The target is a thioredoxin-like fold domain-containing protein from Hyphomicrobiales.

Target sequence: MCAALLLAGAIGSARAAELLYVHDTGCPYCRAFDEQVRPAYGKTPEGRRAPLRQVEFRSTDLAAFALKRPVRYTPTFILVEGGTEIGRIEGFPGDEFFWSRLGQLLESVP

Starting minibinder sequence: QRIIRRIIRRLKRQARRLLVKLVKQQERLERQQRQQGHQRRQQRRQQRRLRIRIRIIEIILDII

Predicted structure:
């Protein structure tokens, strides 16, 4: 009985990671991400491992996460695991650097 | 070892950019079909070809 509960707890973190996309309306670099990366994001291995979750900059939804510091820029991409920030990409640096930085962040996830 | 990793990085970049382009084209075609309703056979062939290309790129990204 107790052993099954422990295994269920481990299974509960199987979908562990998300990429928070902190977005604001009228943000030019958000528009660039939406045009250059977002259409294909969910069809990549990175996107399946860390599904994209759009969060509006002024919403209270960020309060549900344990962030290392406040969000001050849009876009900001925050890799979270179990609701805790692993790392972030502040701004959109272009598609090539975005993928490279995301890959580095994903390598640090247990 | 380093040369192979650099080649894979470039292939990933090219594949991702092509994937974005094909997904955008697929979305445009789907919008046209909903609006017109008639040009079925040629659009269905085009949609099938796009789905296959997208699937191939997804597989390539999984293995490299």
């Amino acid at each position: 009985m107790c052993a099954a509960l422990l295994l269920a707890g481990a299974i509960g973190s199987a979908r562990a990671a998300e990429l928070l996309y902190v977005h604001d309306t009228g943000c030019p670099y958000c528009r660039a991400f939406d045009e250059q990366v977002r259409p294909a994001y969910g069809k990549t291995p990175e996107g399946r491992r860390a599904p994209l979750r759009q969060v509006e900059f002024r919403s209270t939804d960020l309060a549900a996460f344990a962030l290392k510091r406040p969000v001050r820029y849009t876009p900001t991409f925050i890799l979270v695991e179990g609701g805790t920030e692993i790392g972030r990409i502040e701004g959109f640096p272009g598609d090539e650097f975005f993928w490279s930085r995301l890959g580095q962040l994903l390598e640090s996830v247990p | 070892q380093r040369i192979i990793r650099r080649i894979i990085r470039r292939l990933k970049r090219q594949a991702r950019r092509l994937l974005v382009k094909l997904v955008k084209q697929q979305e445009r075609l789907e919008r046209q079909q909903r609006q017109q309703g008639h040009q079925r056979r040629q659009q269905r062939r085009q949609q099938r070809r796009l789905r296959i290309r997208i699937r191939i790129i997804e597989i390539i990204l999984d293995i490299i």

All structures and outcomes described here come from computation rather than measurement.

## Variant 1

The binder is changed by R to A at position 17, E to K at position 58 and L to A at position 61. In the starting design, the first template, these residues respectively pair with target D95, pair with target K43 and rest against target P45. What follows for predicted binding is severe impairment. No reliable placement emerges, plausibly because two salt bridges are removed and the new lysine would face a like charge.

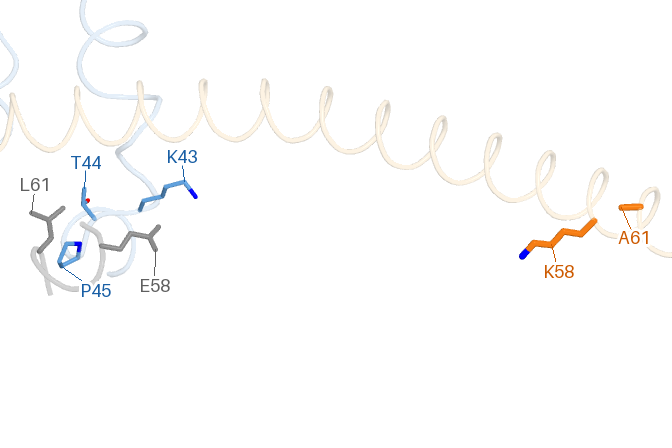
L to A at position 61 and E to K at position 58, overlaid on the template's pose near target K43, T44 and P45, with old side chains gray, new ones orange and target residues blue. Only one of the repeated predictions is pictured each time, with dashes for its possible hydrogen bonds; only those that persist from model to model count as bonds in the text.

## Variant 2

The replacements are L to I at position 19, V to L at position 20 and I to L at position 54. Binder L19 touches target A40 and K43, V20 touches target Q36 and P39, and I54 touches target K43. Set against the template, the variant is predicted to be a weaker binder. Those contacts persist, while binder L20 gains target A40 and binder L61 gains target T44. However, binder K24 stops packing against target E35 and P39, suggesting that the altered shapes disturb the neighboring fit.

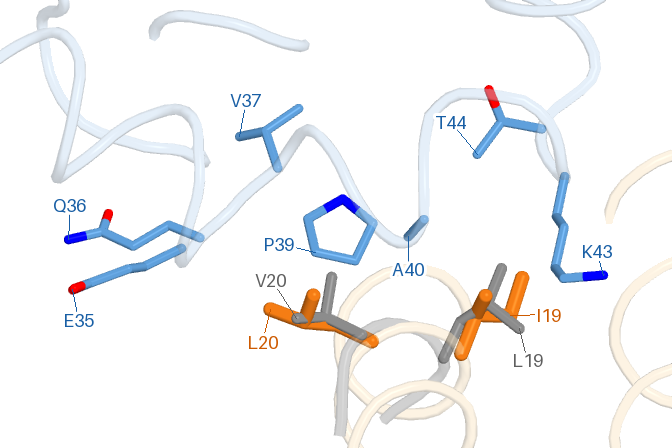
V to L at position 20 and L to I at position 19, with target Q36, P39, A40 and K43.

## Variant 3

This variant combines E to D at position 58, L to S at position 61 and D to Q at position 62. The original acids form salt bridges with target K43 and R48, and the leucine contacts target P45. The computed outcome is a loss of binding. The pose is uncertain, but shortening one acid, neutralizing another and removing a nonpolar contact could each loosen the second helix's hold.

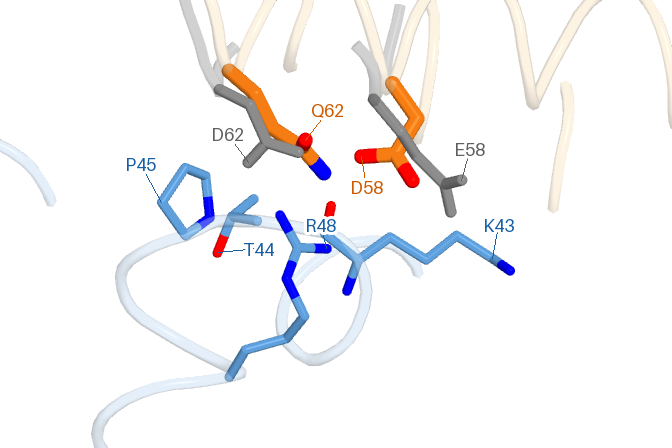
D to Q at position 62 and E to D at position 58, with target K43, P45 and R48.

## Variant 4

The binder receives R to Y at position 13, V to A at position 20 and I to V at position 54. The arginine pairs with target E96, the valine meets target Q36 and P39, and the isoleucine meets target K43. Modelled binding is greatly impaired. The variant cannot be placed with confidence; the lost charge and two smaller nonpolar side chains may all contribute.

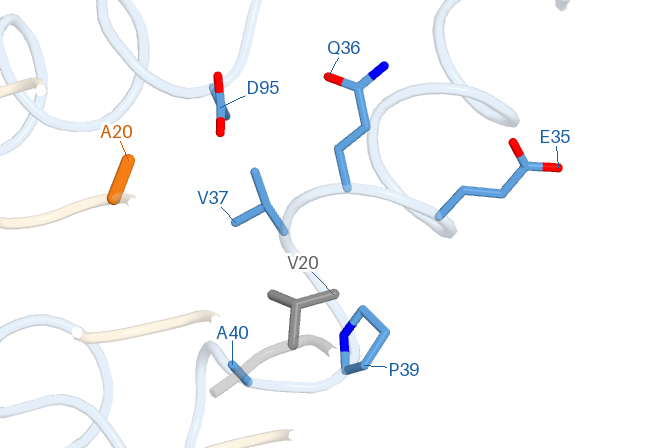
V to A at position 20, overlaid on the template's pose near target Q36 and P39.

## Variant 5

R to S at position 13 and E to M at position 58 replace the salt-bridge partners of target E96 and K43. Compared with the template, this variant is a stronger predicted binder and takes its place. Binder S13 packs against and hydrogen-bonds to target E96, which also gains packing and a salt bridge from binder R17. Binder M58 lies against target K43, where methionine may suit the lysine's hydrocarbon stem. Neither replacement can be credited alone.

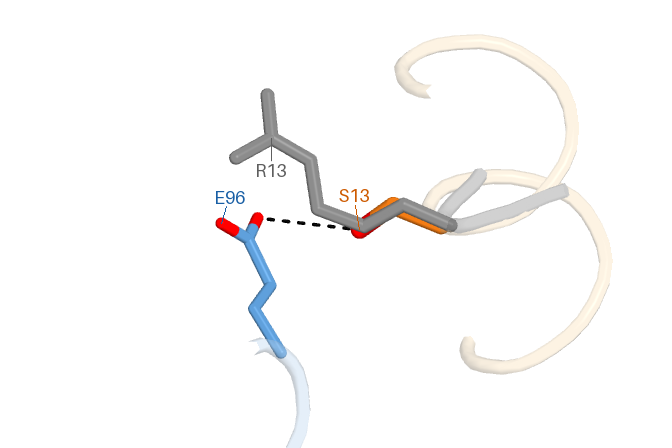
R to S at position 13, with target E96.

## Variant 6

The replacements are Q to H at position 1, Q to E at position 26 and D to E at position 62. Only the aspartate has a steady partner, forming a salt bridge with target R48. The outcome is a predicted gain in binding, and all three are carried forward. Binder E62 keeps the bridge and adds packing against target P45, although binder I54 loses contact with target K43. Glutamate's extra reach is a plausible cause, but it is not tested separately.

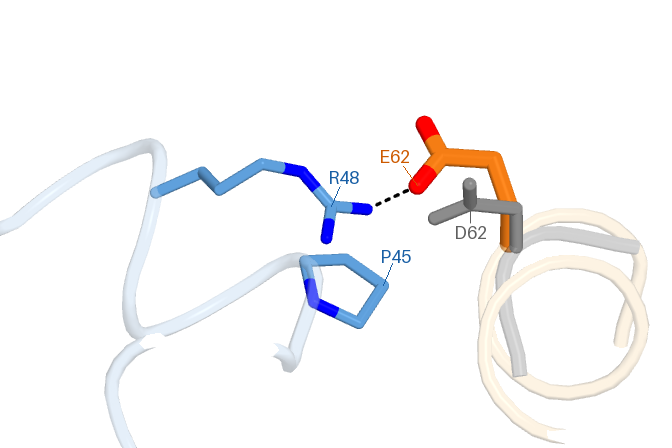
D to E at position 62, with target P45 and R48.

## Variant 7

The binder is changed by S to R at position 13 and R to Q at position 44. The serine hydrogen-bonds to target E96, while binder R44 has no lasting target contact. A large impairment of predicted binding follows. Binder R13 now bridges to target E96, binder R17 loses that partner, and binder I54 regains target K43. This exchange does not readily explain so large a drop.

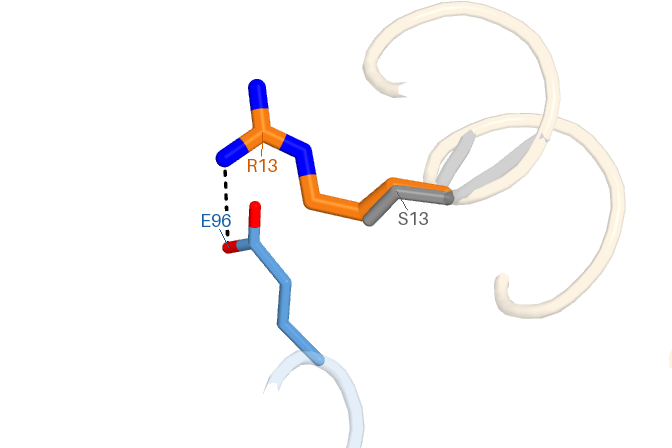
S to R at position 13, with target E96.

## Variant 8

Here I to P at position 4 and Q to L at position 47 accompany S to R at position 13. Of the old residues, only the serine consistently touches the target, at E96. Against the template, the variant is predicted to be a far weaker binder. It has no dependable pose. Proline lacks the backbone hydrogen-bond donor that helices use and may disturb the first helix, though its effect is not isolated.

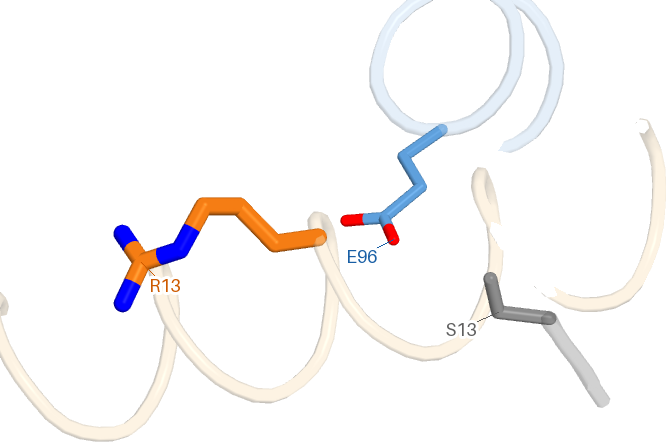
S to R at position 13, overlaid on the template's pose near target E96.

## Variant 9

This variant combines I to T at position 7, S to R at position 13 and Q to L at position 39. The serine contacts target E96, whereas binder I7, in the first helix, and binder Q39, in a loop, lack steady partners. The computed outcome is a gain in binding, and the variant becomes the template.

The contacts shift just as in variant 7: binder R13 takes target E96 from binder R17, and binder I54 returns to target K43. Binder T7 and L39 make no steady target contact. The interface therefore does not explain the opposite outcomes, and the worth of arginine at position 13 appears to depend on the rest of the sequence.

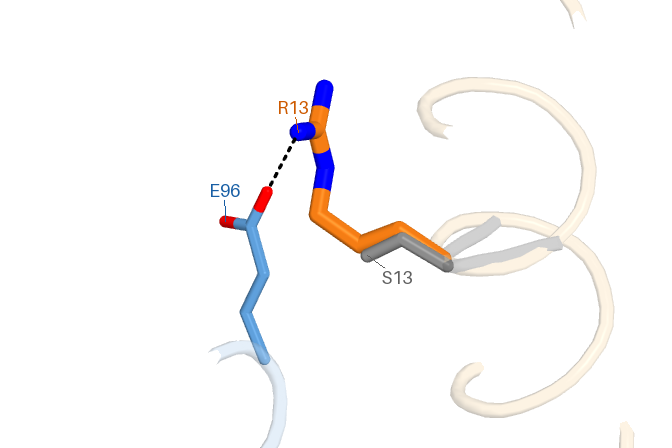
S to R at position 13, beside target E96.

## Variant 10

The binder receives R to L at position 17, M to E at position 58 and L to A at position 61. The old residues contact target D95, K43 and P45, respectively. What follows for modelled binding is severe impairment, and the pose is unresolved. As in variant 1, removing the arginine's salt bridge while trimming the leucine may weaken the attachment of both helices.

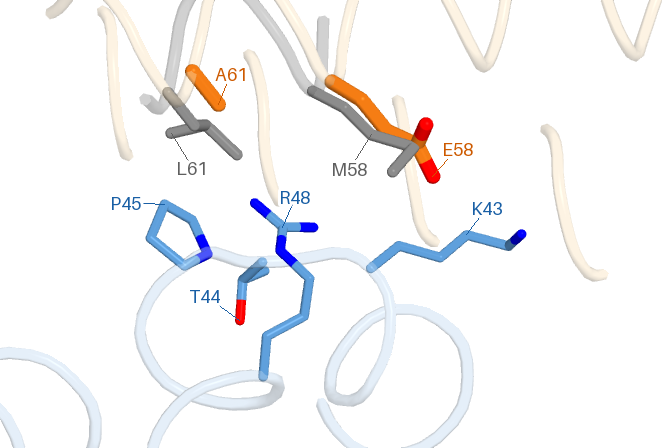
M to E at position 58 and L to A at position 61, with target K43, P45 and R48.

## Variant 11

The replacements are V to A at position 20, V to L at position 23 and L to F at position 61. Together the valines cover target Q36, P39 and K43, while the leucine sits against target P45. Relative to the template, the variant is expected to bind much more weakly. Its contacts cannot be assigned reliably. All three side chains remain nonpolar, which suggests that size and shape matter here.

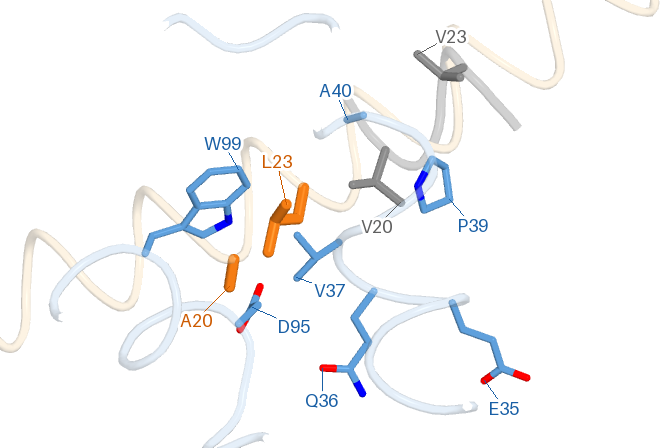
V to A at position 20 and V to L at position 23, overlaid on the template's pose near target Q36, P39 and A40.

## Variant 12

L to N at position 19, V to I at position 23 and L to F at position 61 alter residues lying against target A40, P39, K43 and P45. The outcome is a large predicted loss of binding, with no trustworthy pose. A polar amide may be a poor partner for target A40, and the two larger side chains may crowd their sites.

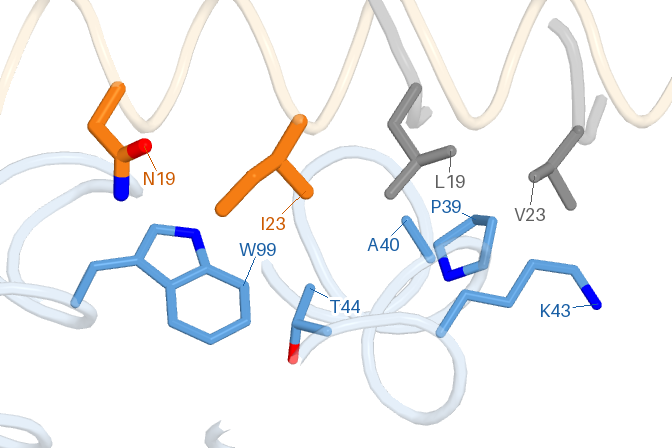
L to N at position 19 and V to I at position 23, overlaid on the template's pose near target P39, A40 and K43.

## Variant 13

The first helix is changed by R to Y at position 13, R to S at position 16 and V to Y at position 20. Binder R13 pairs with target E96, R16 pairs with target E46 and leans on target W99, and V20 meets target Q36 and P39. Predicted binding is sharply impaired. No clear docking arrangement emerges. Two acids would lose their positive partners, and tyrosine may be too bulky for the valine's site.

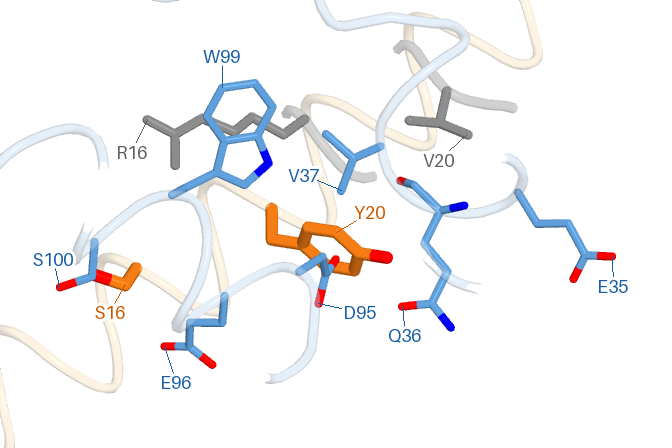
V to Y at position 20 and R to S at position 16, overlaid on the template's pose near target Q36, E96 and W99.

## Variant 14

The replacements are R to H at position 17, I to Q at position 54 and E to Y at position 62. The arginine and glutamate form salt bridges with target D95 and R48, and the isoleucine touches target K43. Set against the template, the variant is a far weaker predicted binder. Binder H17 and Q54 hydrogen-bond to target D95 and K43, respectively, and binder Y62 lies against target P45 and R48. Every partner is retained, but these contacts apparently cannot substitute for two charge pairs and nonpolar packing.

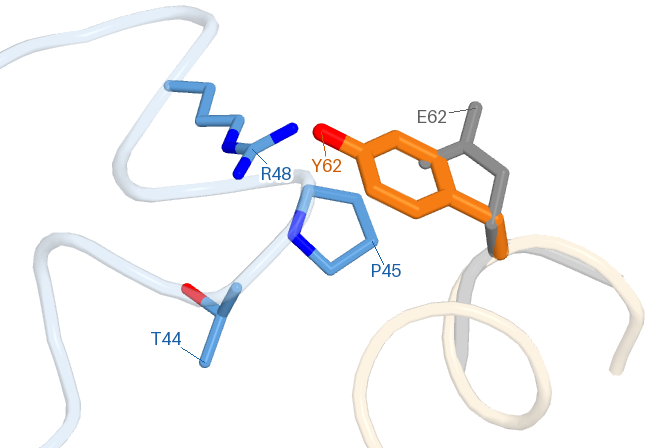
E to Y at position 62, with target T44, P45 and R48.

## Variant 15

R to K at position 13 and L to G at position 61 replace the partners of target E96 and P45. The modelled outcome is a large loss of binding, and the placement is uncertain. Lysine keeps the charge but not arginine's broad hydrogen-bonding group, while glycine removes a side chain and tends to destabilize helices. Either could contribute.

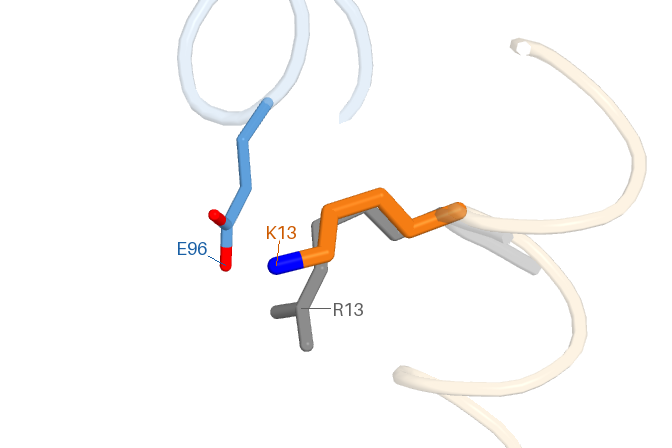
R to K at position 13, with target E96.

## Variant 16

The binder receives R to N at position 13, R to V at position 16 and R to N at position 17. These arginines pair with target E96, E46 and D95, and the middle one also touches target W99. Severe impairment of computed binding follows, without a reliable pose. Short, neutral side chains probably cannot complement this acidic patch.

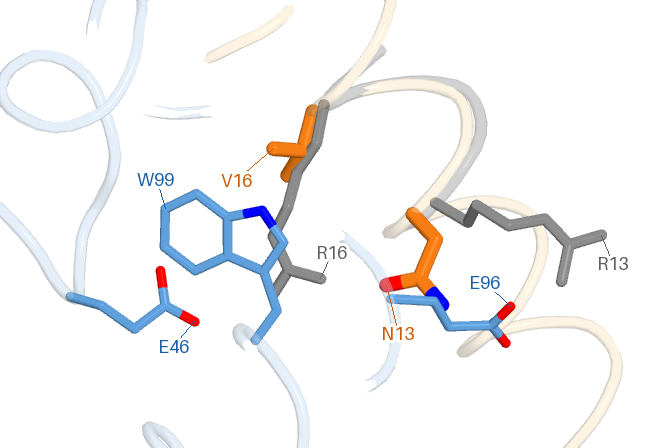
R to V at position 16 and R to N at position 13, overlaid on the template's pose near target E46, E96 and W99.

## Variant 17

R to E at position 16 and E to R at position 27 swap two charges. Binder R16 engages target E46 and W99, whereas binder E27 only grazes target P39. Compared with the template, the variant is predicted to bind far more weakly. Its position on the target is unresolved. Net charge is unchanged, so charge placement likely matters: binder E16 could repel target E46.

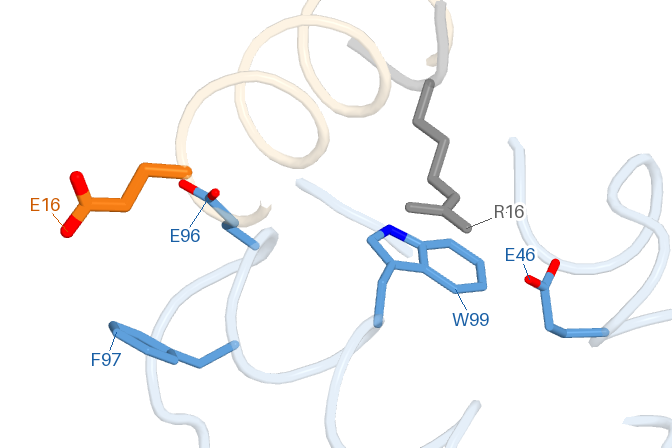
R to E at position 16, overlaid on the template's pose near target E46 and W99.

## Variant 18

The replacements are V to I at position 23 and L to I at position 61. The valine contacts target P39 and K43, and the leucine contacts target P45. The outcome is a steep loss of predicted binding, with no well-defined pose. An added carbon and a shifted branch are small changes, suggesting that at least one of these sites is sensitive to shape.

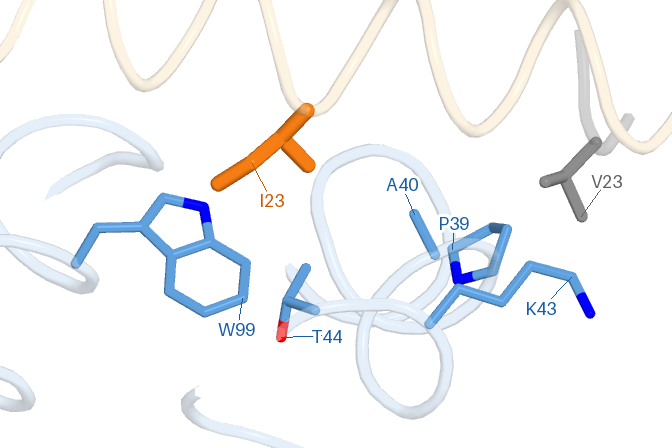
V to I at position 23, overlaid on the template's pose near target P39, A40 and K43.

## Variant 19

The binder is changed by K to E at position 24 and M to Q at position 58. The lysine hydrogen-bonds to the backbone of target E35 and packs against target E35 and P39; the methionine touches target K43. What follows for expected binding is major impairment, and the new contacts are uncertain. Glutamate's side chain cannot donate that hydrogen bond and may repel target E35, while glutamine offers less nonpolar surface than methionine.

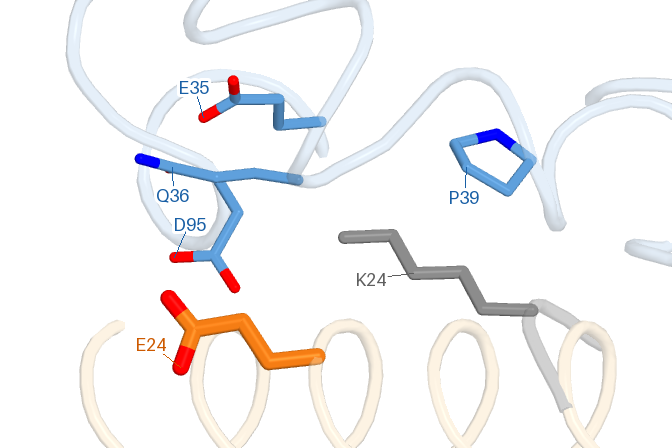
K to E at position 24, overlaid on the template's pose near target E35, Q36 and P39.

## What the predictions favor

The best design overall is variant 9: HRIIRRTIRRLKRQARRLLVKLVKQEERLERQQRQQGHLRRQQRRQQRRLRIRIRIIMIILEII

It differs from the start by binder H1, T7, E26, L39, M58 and E62. Its interface is modelled with confidence, and its predicted binding is far better than that of the starting design.

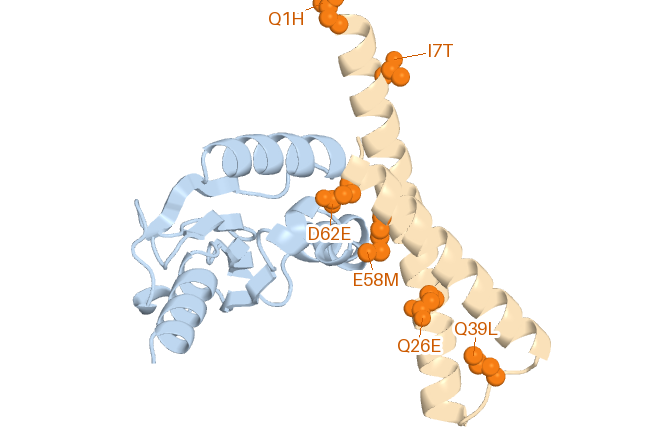
The final complex, with the target pale blue, the binder pale orange and side chains that differ from the start as orange spheres.

On the binder's first helix, the predictions favor positive residues facing the target's acids: R16 against target E46 and W99, R17 against target D95, and K24 at the backbone of target E35. Position 13 engages target E96 as either arginine or serine, depending on context. Binder L19, V20 and V23 supply compact nonpolar packing across target Q36, P39, A40 and K43.

On the second helix, they favor I54 and M58 against target K43, L61 against target P45, and a glutamate at position 62 that reaches both target P45 and R48.

They disfavor neutralizing or reversing the charges at binder positions 16, 17, 24 and 62, reshaping the nonpolar residues at 19, 20, 23, 54 and 61, and placing proline or glycine within a helix. Because every variant contains several replacements, these preferences are inferences from combinations.